Designing a minibinder against bleomycin resistance protein

The target is a bleomycin resistance protein from Pseudomonadota, a protein that protects bacteria by sequestering the antibiotic bleomycin. Its site is a patch of aromatic and aliphatic side chains on beta strands, bordered by loops that supply charges, backbone polar groups and a tryptophan.

Target sequence: MSAARITDATPVLLVRDVVKAAAYYTDKLGFKSARFWGDPPTFTIMWRDGVALMLNQVGAGDQFRPNGAYDGRFSVYVDVTDADALHAEFQTKDADIVCAPEDQPYMMRGFQVRDLDGHLLGFGHDISRKT

Starting sequence of the 77-residue helical binder: HEEFLRRAEGAMDRMVDNEGGDVEQIIADFTLLKKLLKDFKAEQQGSDAEYIALKDAAYENFGIDAVREAVEVILNR

A model of the two together, with the target as the first chain:
Amino acid sequence: MSAARITDATPVLLVRDVVKAAAYYTDKLGFKSARFWGDPPTFTIMWRDGVALMLNQVGAGDQFRPNGAYDGRFSVYVDVTDADALHAEFQTKDADIVCAPEDQPYMMRGFQVRDLDGHLLGFGHDISRKT
Amino acid sequence: HEEFLRRAEGAMDRMVDNEGGDVEQIIADFTLLKKLLKDFKAEQQGSDAEYIALKDAAYENFGIDAVREAVEVILNR
Repeated sequence: MSAARITDATPVLLVRDVVKAAAYYTDKLGFKSARFWGDPPTFTIMWRDGVALMLNQVGAGDQFRPNGAYDGRFSVYVDVTDADALHAEFQTKDADIVCAPEDQPYMMRGFQVRDLDGHLLGFGHDISRKT
Repeated sequence: HEEFLRRAEGAMDRMVDNEGGDVEQIIADFTLLKKLLKDFKAEQQGSDAEYIALKDAAYENFGIDAVREAVEVILNR
């Protein structure tokens, strides 16, 4: 028997209003959500191009600070095929783009988006063969 | 592939039936579904595009009919 392997991970993001957050991901970032769980809704799964992330609503009165509240740190980094094309799409959808695509020192060309709850999502593609 | 379809249907049905919003159970059933889809893709030596289509079919409504259609496309290639 071979050693144990990690096989996948799915980000779970805390949100303040799962219905409004899902609408942001749909309208601004081109994700889909098939359904909500809970009555009233508290959870959903957003997906696009076979990639999924989960939105989990905090309790009433609960406070939280996303990673972006700590020196603008990512909650999620998303590998994409073409960061420039995706950036152009997000501009037409009026997403909250924090920075335009740039070649980064970690050998990705990417840009950043802020969601409704202050999560920062990086979207980038590999440029390691550029050099 | 019938065992895959049976298990995938079970996971998706539990997700759909989870009206109370038990997040830990939703995560568990979704994680099983992802594993089953990945294992089916590997077993069938499916392409990346076929894998994305299979995941999209499952995630669209968590219903077996869309998954069965995507499976038939892979099996009949």

Every effect on binding described here, like every structure, is predicted by computation and has not been measured.

At the start, the binder's helix 2 lays V23, I26, I27 and F30 across the target's W37, F43, I45, A52 and M54, while its K34 and K38 reach the target loop holding T7, D8 and T10. Helix 3 runs past target W47, D49 and G50. Binder M15 and F62 both meet target W37.

Each round alters the parent sequence, meaning the best design so far. All changes are in the binder, and target residues are identified as such.

Round 1. What happens when N18H in a loop and K38V in helix 2 are combined with K55R and Y59R in helix 3?

Result: Predicted binding is greatly reduced, and the parent sequence stays. In the parent, K38 hydrogen-bonds to the backbone of target T7, K55 to that of target G50, and Y59 rests on target W47 and G50; N18 only grazes target W37. Valine cannot make the lysine's bond, and arginine replaces an aromatic ring with a charge. Either could matter, but the variant cannot be placed reliably on the target, and no single change can be blamed.

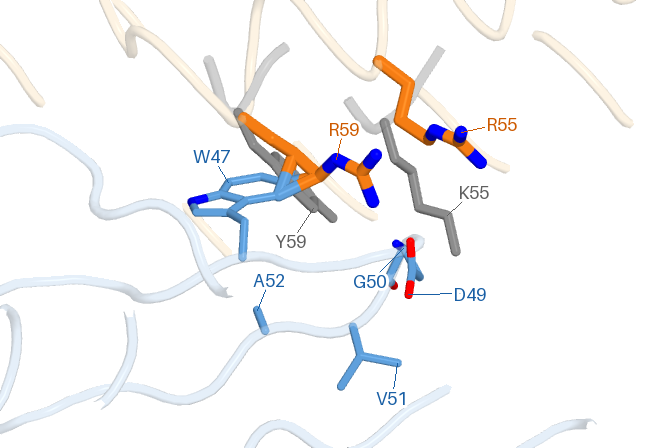
Y59R and K55R beside target W47, D49, G50, V51 and A52, with old side chains gray, new ones orange and target residues blue. Here and below, any dashes link polar atoms that lie close in one sampled model; the text counts only contacts that most of the models share.

Round 2. How does the binder fare with E2S in helix 1 and I52Y, K55S and N61Y in helix 3?

Result: The variant outperforms its parent in silico, and all four changes are carried forward. Y52 lies against target D49 as isoleucine did, the short S55 nearly lets go of target G50, and neither S2 nor Y61 has a lasting contact. Binder Y51 now settles on target G50, and K38 trades its bond to target T7 for a salt bridge with target D8. Hydrogen bonds from D56 to target G50 and from Y59 to target W47 disappear. The new contacts may outweigh the losses, but the credit belongs to the set.

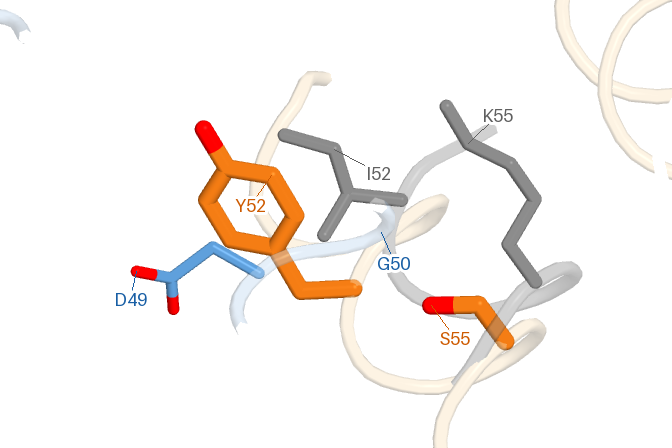
I52Y and K55S with target D49 and G50.

Round 3. What follows from the loop changes N18L and G21A, made together with K38R and Y59W?

Result: The set is predicted to be strongly deleterious and is dropped. The contacts do little to explain this. R38 keeps the salt bridge to target D8, W59 still meets target W47, and both loop positions stay at the fringe. Binder Y51 leaves target G50, while E60 gains a salt bridge with target K32. The larger ring or the loss of a flexible glycine might strain the fit.

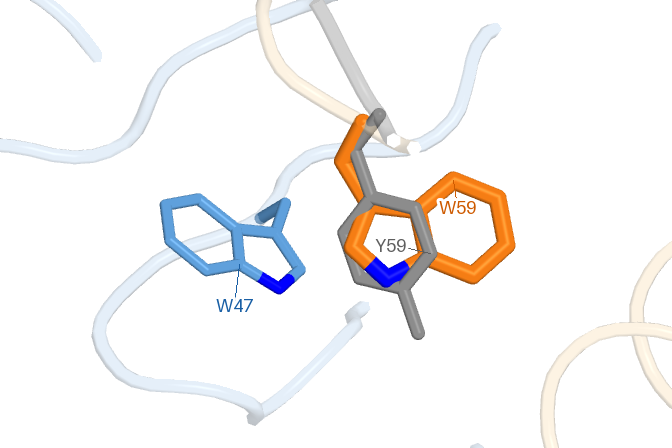
Y59W beside target W47.

Round 4. What does F62M do in the loop after helix 3?

Result: Predicted binding is essentially unchanged, so the parent keeps F62. The phenylalanine covers target A34, R35 and W37, whereas methionine only brushes R35. That ring's contacts therefore seem dispensable, although a new contact between binder I27 and target F43 may compensate.

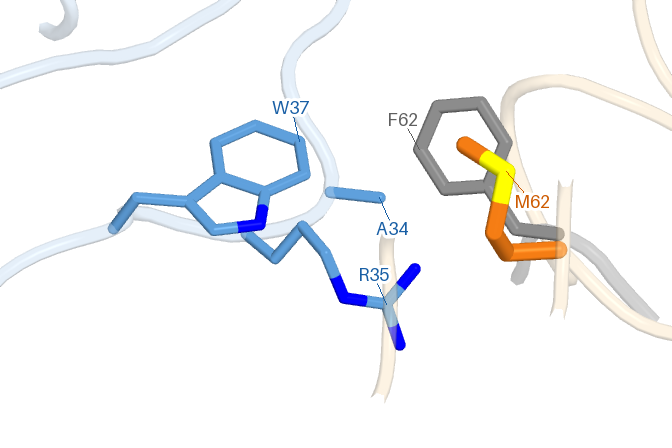
F62M with target A34, R35 and W37.

Round 5. How are two asparagines received, K34N in helix 2 and S55N in helix 3?

Result: This variant is less likely to bind, by the model, and is set aside. K34 makes a salt bridge with target D8 and a hydrogen bond to target T10; the shorter, neutral N34 manages only a hydrogen bond to D8. Position 55 shifts its faint contact from target G50 to target W47, and binder Y51 loses target G50. The missing charge pair is a plausible cause, though it is not tested alone.

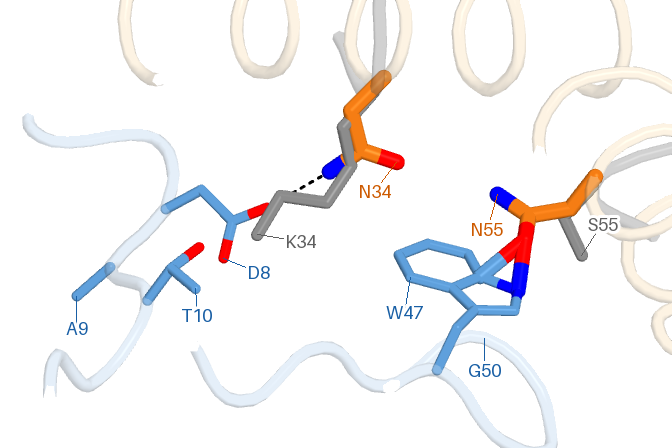
K34N and S55N with target D8, A9, T10, W47 and G50.

Round 6. Does G20N, in the loop before helix 2, make a difference?

Result: The change is predicted to be neutral and is not kept. Glycine and asparagine alike only skim target G38, so the added amide appears to find no partner.

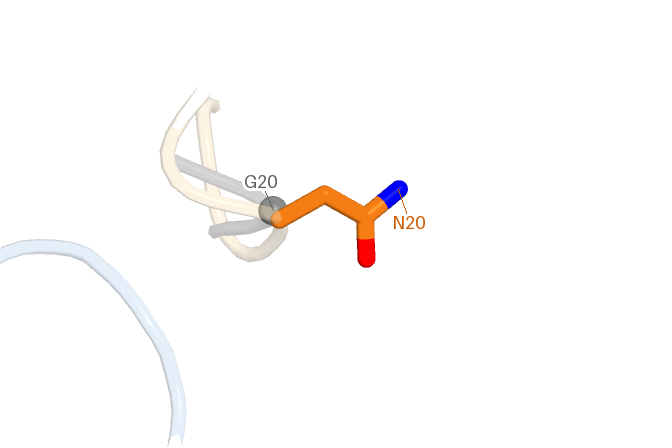
G20N, with no target residue near enough to draw.

Round 7. What comes of pairing I26F in helix 2 with S55T?

Result: The pair underperforms the parent by a wide margin in silico and is discarded. F26 retains the isoleucine's contacts with target W37 and F43 and adds target I45, while T55 sits against target G50. However, binder M15 no longer packs against target W37, and F62 loses target R35. The bulkier ring may push neighboring parts of the binder off the surface, a reminder that a local gain in contact can carry a cost elsewhere.

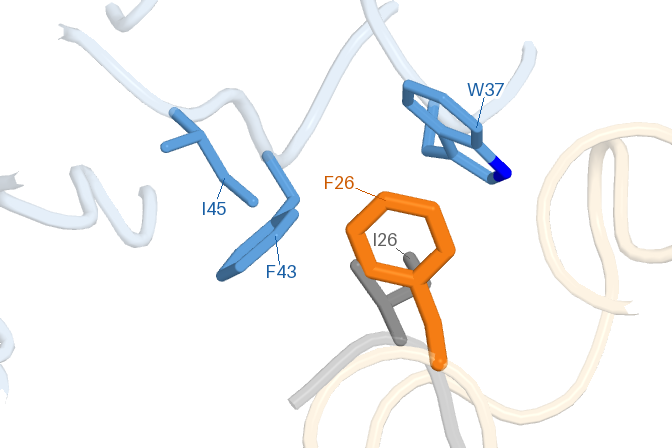
I26F among target W37, F43 and I45.

Round 8. What if two aromatic residues become alanine, through F30A and Y59A?

Result: The model makes binding far less likely, and the parent stands. F30 normally covers target I45, A52 and M54, and Y59 leans on target W47. The variant has no dependable bound arrangement, probably because methyl groups cannot cover these hydrophobic surfaces. The share owed to each change is unknown.

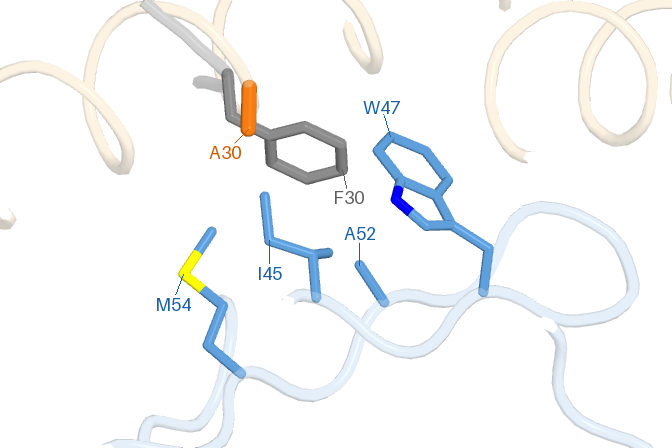
F30A with target I45, W47, A52 and M54.

Round 9. How does helix 2 respond to F30L with K34A?

Result: Together they are predicted to be severely damaging, and neither is adopted. Again the model cannot settle on a complex. Leucine is hydrophobic but lacks the broad ring that F30 sets on target I45, A52 and M54, and alanine cannot reproduce the bonds from K34 to target D8 and T10. Either loss, or both, could be responsible.

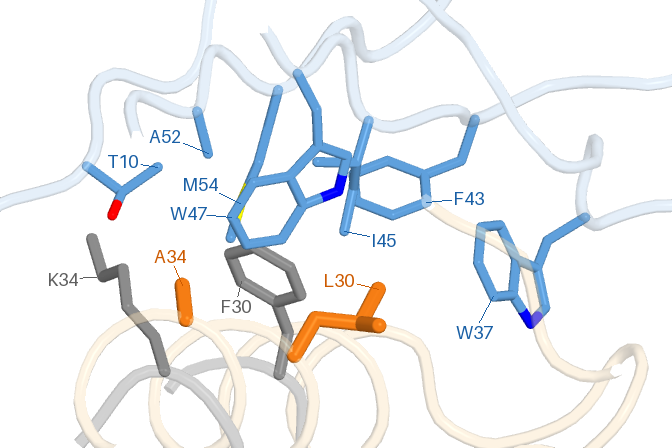
F30L and K34A with target T10, W37, F43, I45, W47, A52 and M54.

Round 10. What is the effect of S55T alongside F62L?

Result: Predicted binding is improved, and this becomes the parent sequence. Threonine, with its extra methyl group, rests on target G50, which serine hardly reached. L62 holds target R35 and W37 but gives up A34, and binder Y51 slips off target G50. A closer fit at position 55 may help, although neither change is isolated. Since S55T also appears in round 7, I26F becomes the likelier cause of that decline.

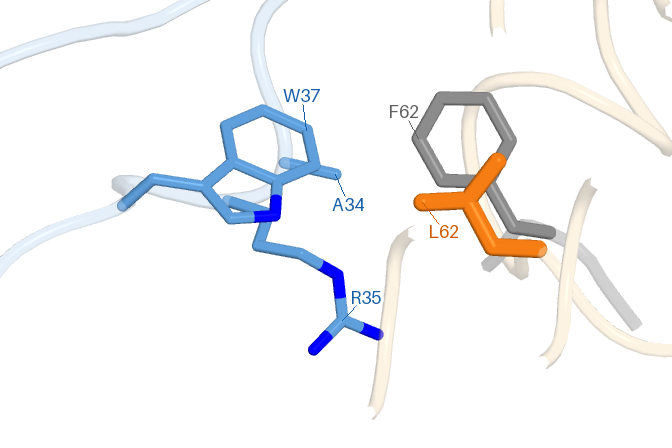
F62L with target A34, R35 and W37.

Round 11. What happens when Y52I restores the starting residue in helix 3?

Result: The reversal is predicted to be beneficial and is carried forward. Both side chains lie against target D49, but with isoleucine the neighboring Y51 regains target G50, perhaps because it has more room. This suggests that I52Y was only a passenger in round 2, though the surrounding sequence has since changed.

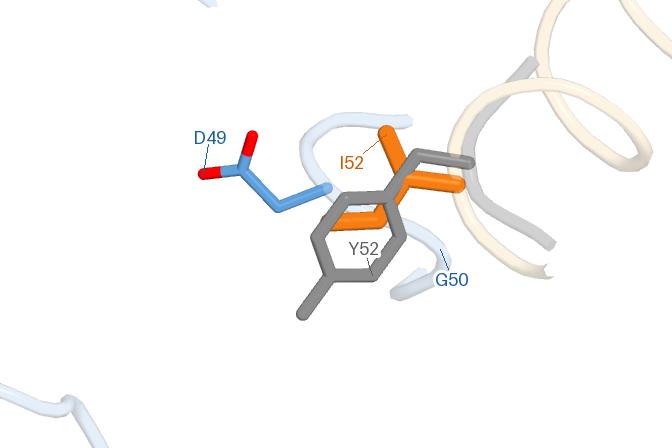
Y52I beside target D49 and G50.

Round 12. Where do M15L in helix 1, E24R and K41R in helix 2, and L62E lead?

Result: The combination is predicted to be tolerated, with no clear gain, so the parent remains. L15 preserves the methionine's packing and backbone hydrogen bond with target W37, and positions 24 and 41 stay out of the interface. E62 loses hold of target R35 and W37, but binder V16 and Y61 pick up those respective residues, which may offset the loss.

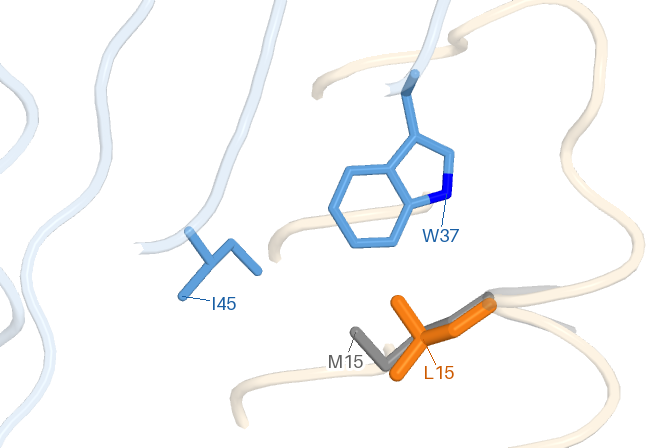
M15L with target W37 and I45.

Round 13. What does the single change D56L do in helix 3?

Result: Predicted binding falls sharply, and D56 is retained. In the parent, this aspartate hydrogen-bonds to target W47, presumably through the indole NH. Leucine is of broadly similar size but its side chain cannot accept that bond, and the variant finds no convincing position on the target. A polar partner for the tryptophan appears to suit this spot better than more hydrocarbon.

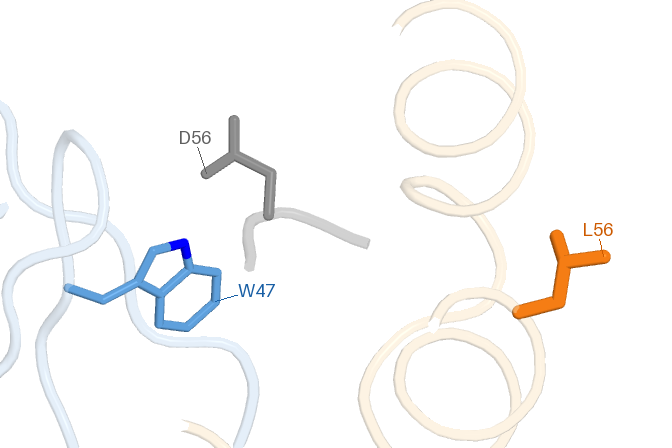
D56L near target W47, with the variant laid onto the earlier design's pose.

Round 14. Do H1S at the amino terminus and E24R shift the prediction?

Result: The variant performs about as well as its parent in silico and is not taken up. Neither position engages the target consistently before or after, which fits the lack of effect.

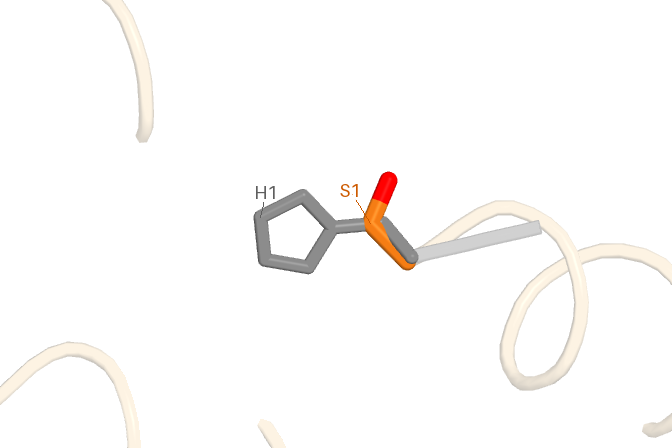
H1S, with no target residue within drawing range.

Round 15. How does the design do with Y59L and L62Q?

Result: It is much less likely to bind, by the model, and both changes are dropped. L59 still touches target W47, but the hydrogen bond from binder D56 to that tryptophan vanishes, and Q62 loses target R35 and W37. New contacts from V16 to target R35 and from E60 to target K32 do not make up the difference. Because a polar residue at 62 is tolerated in round 12, suspicion falls mainly on Y59L: the tyrosine may help keep D56 aligned with its partner.

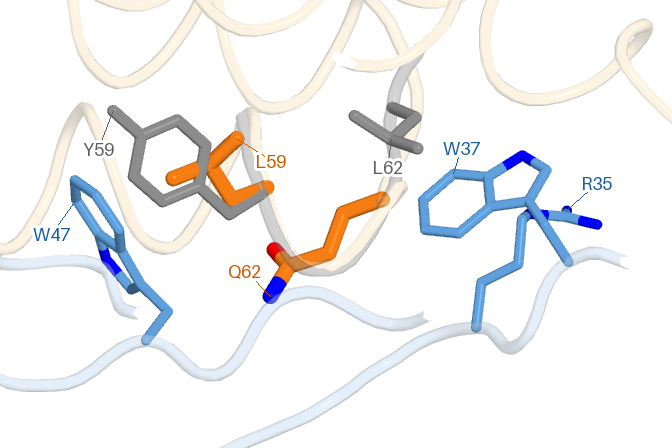
Y59L and L62Q with target R35, W37 and W47.

Round 16. What about G46A, in the loop between helices 2 and 3?

Result: Predicted binding is about unchanged, and the glycine stays. Neither residue makes a stable contact with the target, and the loop seems to have room for a methyl group.

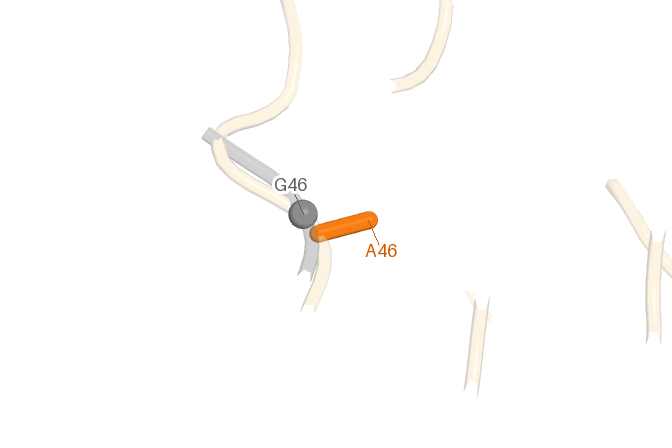
G46A, with no target residue close enough to show.

Round 17. What does a negative charge bring at the end of helix 3, through Y61D?

Result: This change is predicted to be neutral, leaving the parent as it is. Tyrosine and aspartate each only graze target R35. No salt bridge appears, so an opposite charge nearby is apparently not enough.

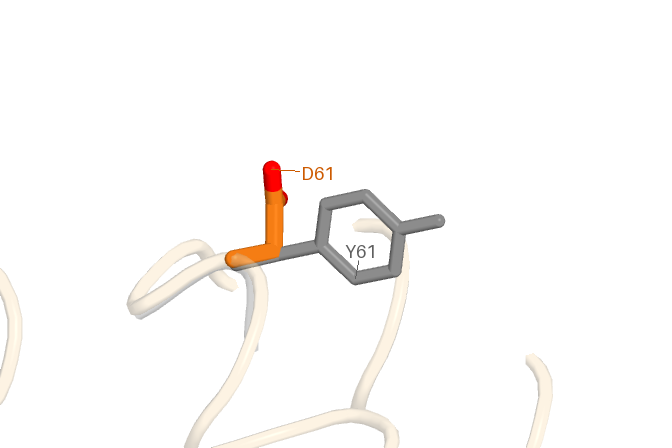
Y61D, with no target residue near enough to include.

Round 18. And what if Y61D is joined by M15L?

Result: The pair is predicted to be tolerated, without an advantage, and is not kept. L15 again maintains the packing and backbone bond with target W37. D61 drifts from target R35 and binder I27 loses target F43, at no evident cost.

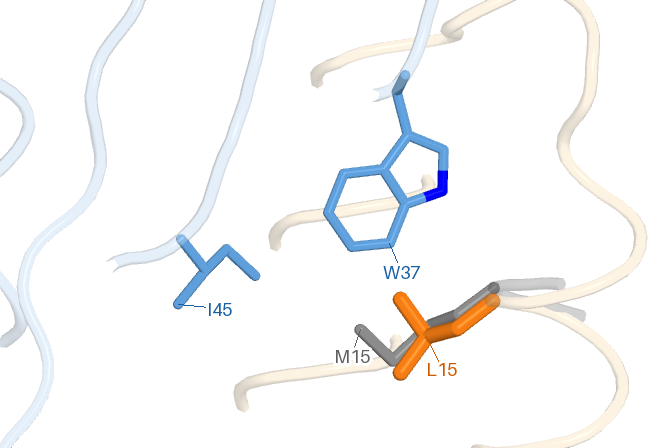
M15L shown against target W37 and I45.

The best design overall is the one from round 11, which far outperforms the start in silico and has a confidently predicted interface. Its net changes are E2S, K55T, N61Y and F62L.

Final sequence: HSEFLRRAEGAMDRMVDNEGGDVEQIIADFTLLKKLLKDFKAEQQGSDAEYIALTDAAYEYLGIDAVREAVEVILNR

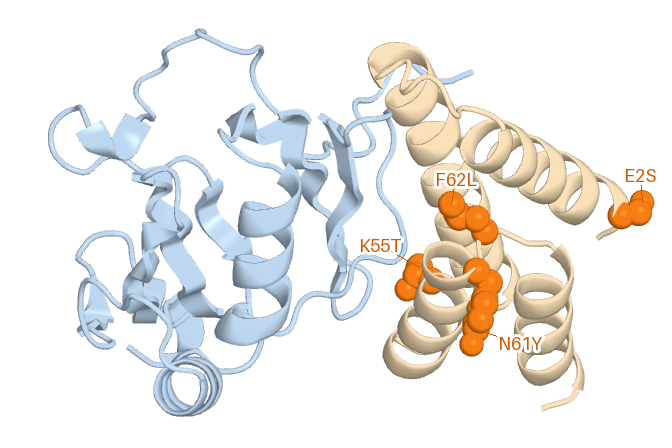
The whole final complex, with the target pale blue, the binder pale orange and side chains that differ from the start as orange spheres.

What, then, does this target want from a binder? On helix 2, the predictions favor a closely fitted hydrophobic face: aliphatic V23, I26 and I27 around target F43, and the F30 ring over target I45, A52 and M54. Beside it they favor long, positive side chains, with K34 and K38 pairing with target D8. Variants that enlarge I26, shrink F30 or remove the K34 charge all fare worse, though each carries another change too.

On helix 3, the predictions favor a hydrogen-bond acceptor at 56 and tyrosine at 59, both facing target W47. Leucine at 56 is the clearest single thing to avoid, and every variant that replaces Y59 does far worse, always in company with other changes. Against target D49 and G50, isoleucine is preferred to tyrosine at 52, with Y51 and a compact T55 alongside.

Around target W37 the predictions are more permissive. Methionine or leucine serves at 15, and leucine at 62 is favored together with T55, although other side chains can be tolerated there. The changes tried at binder positions 1, 20, 24, 41 and 46, at or beyond the edge of the interface, offer no predicted gain.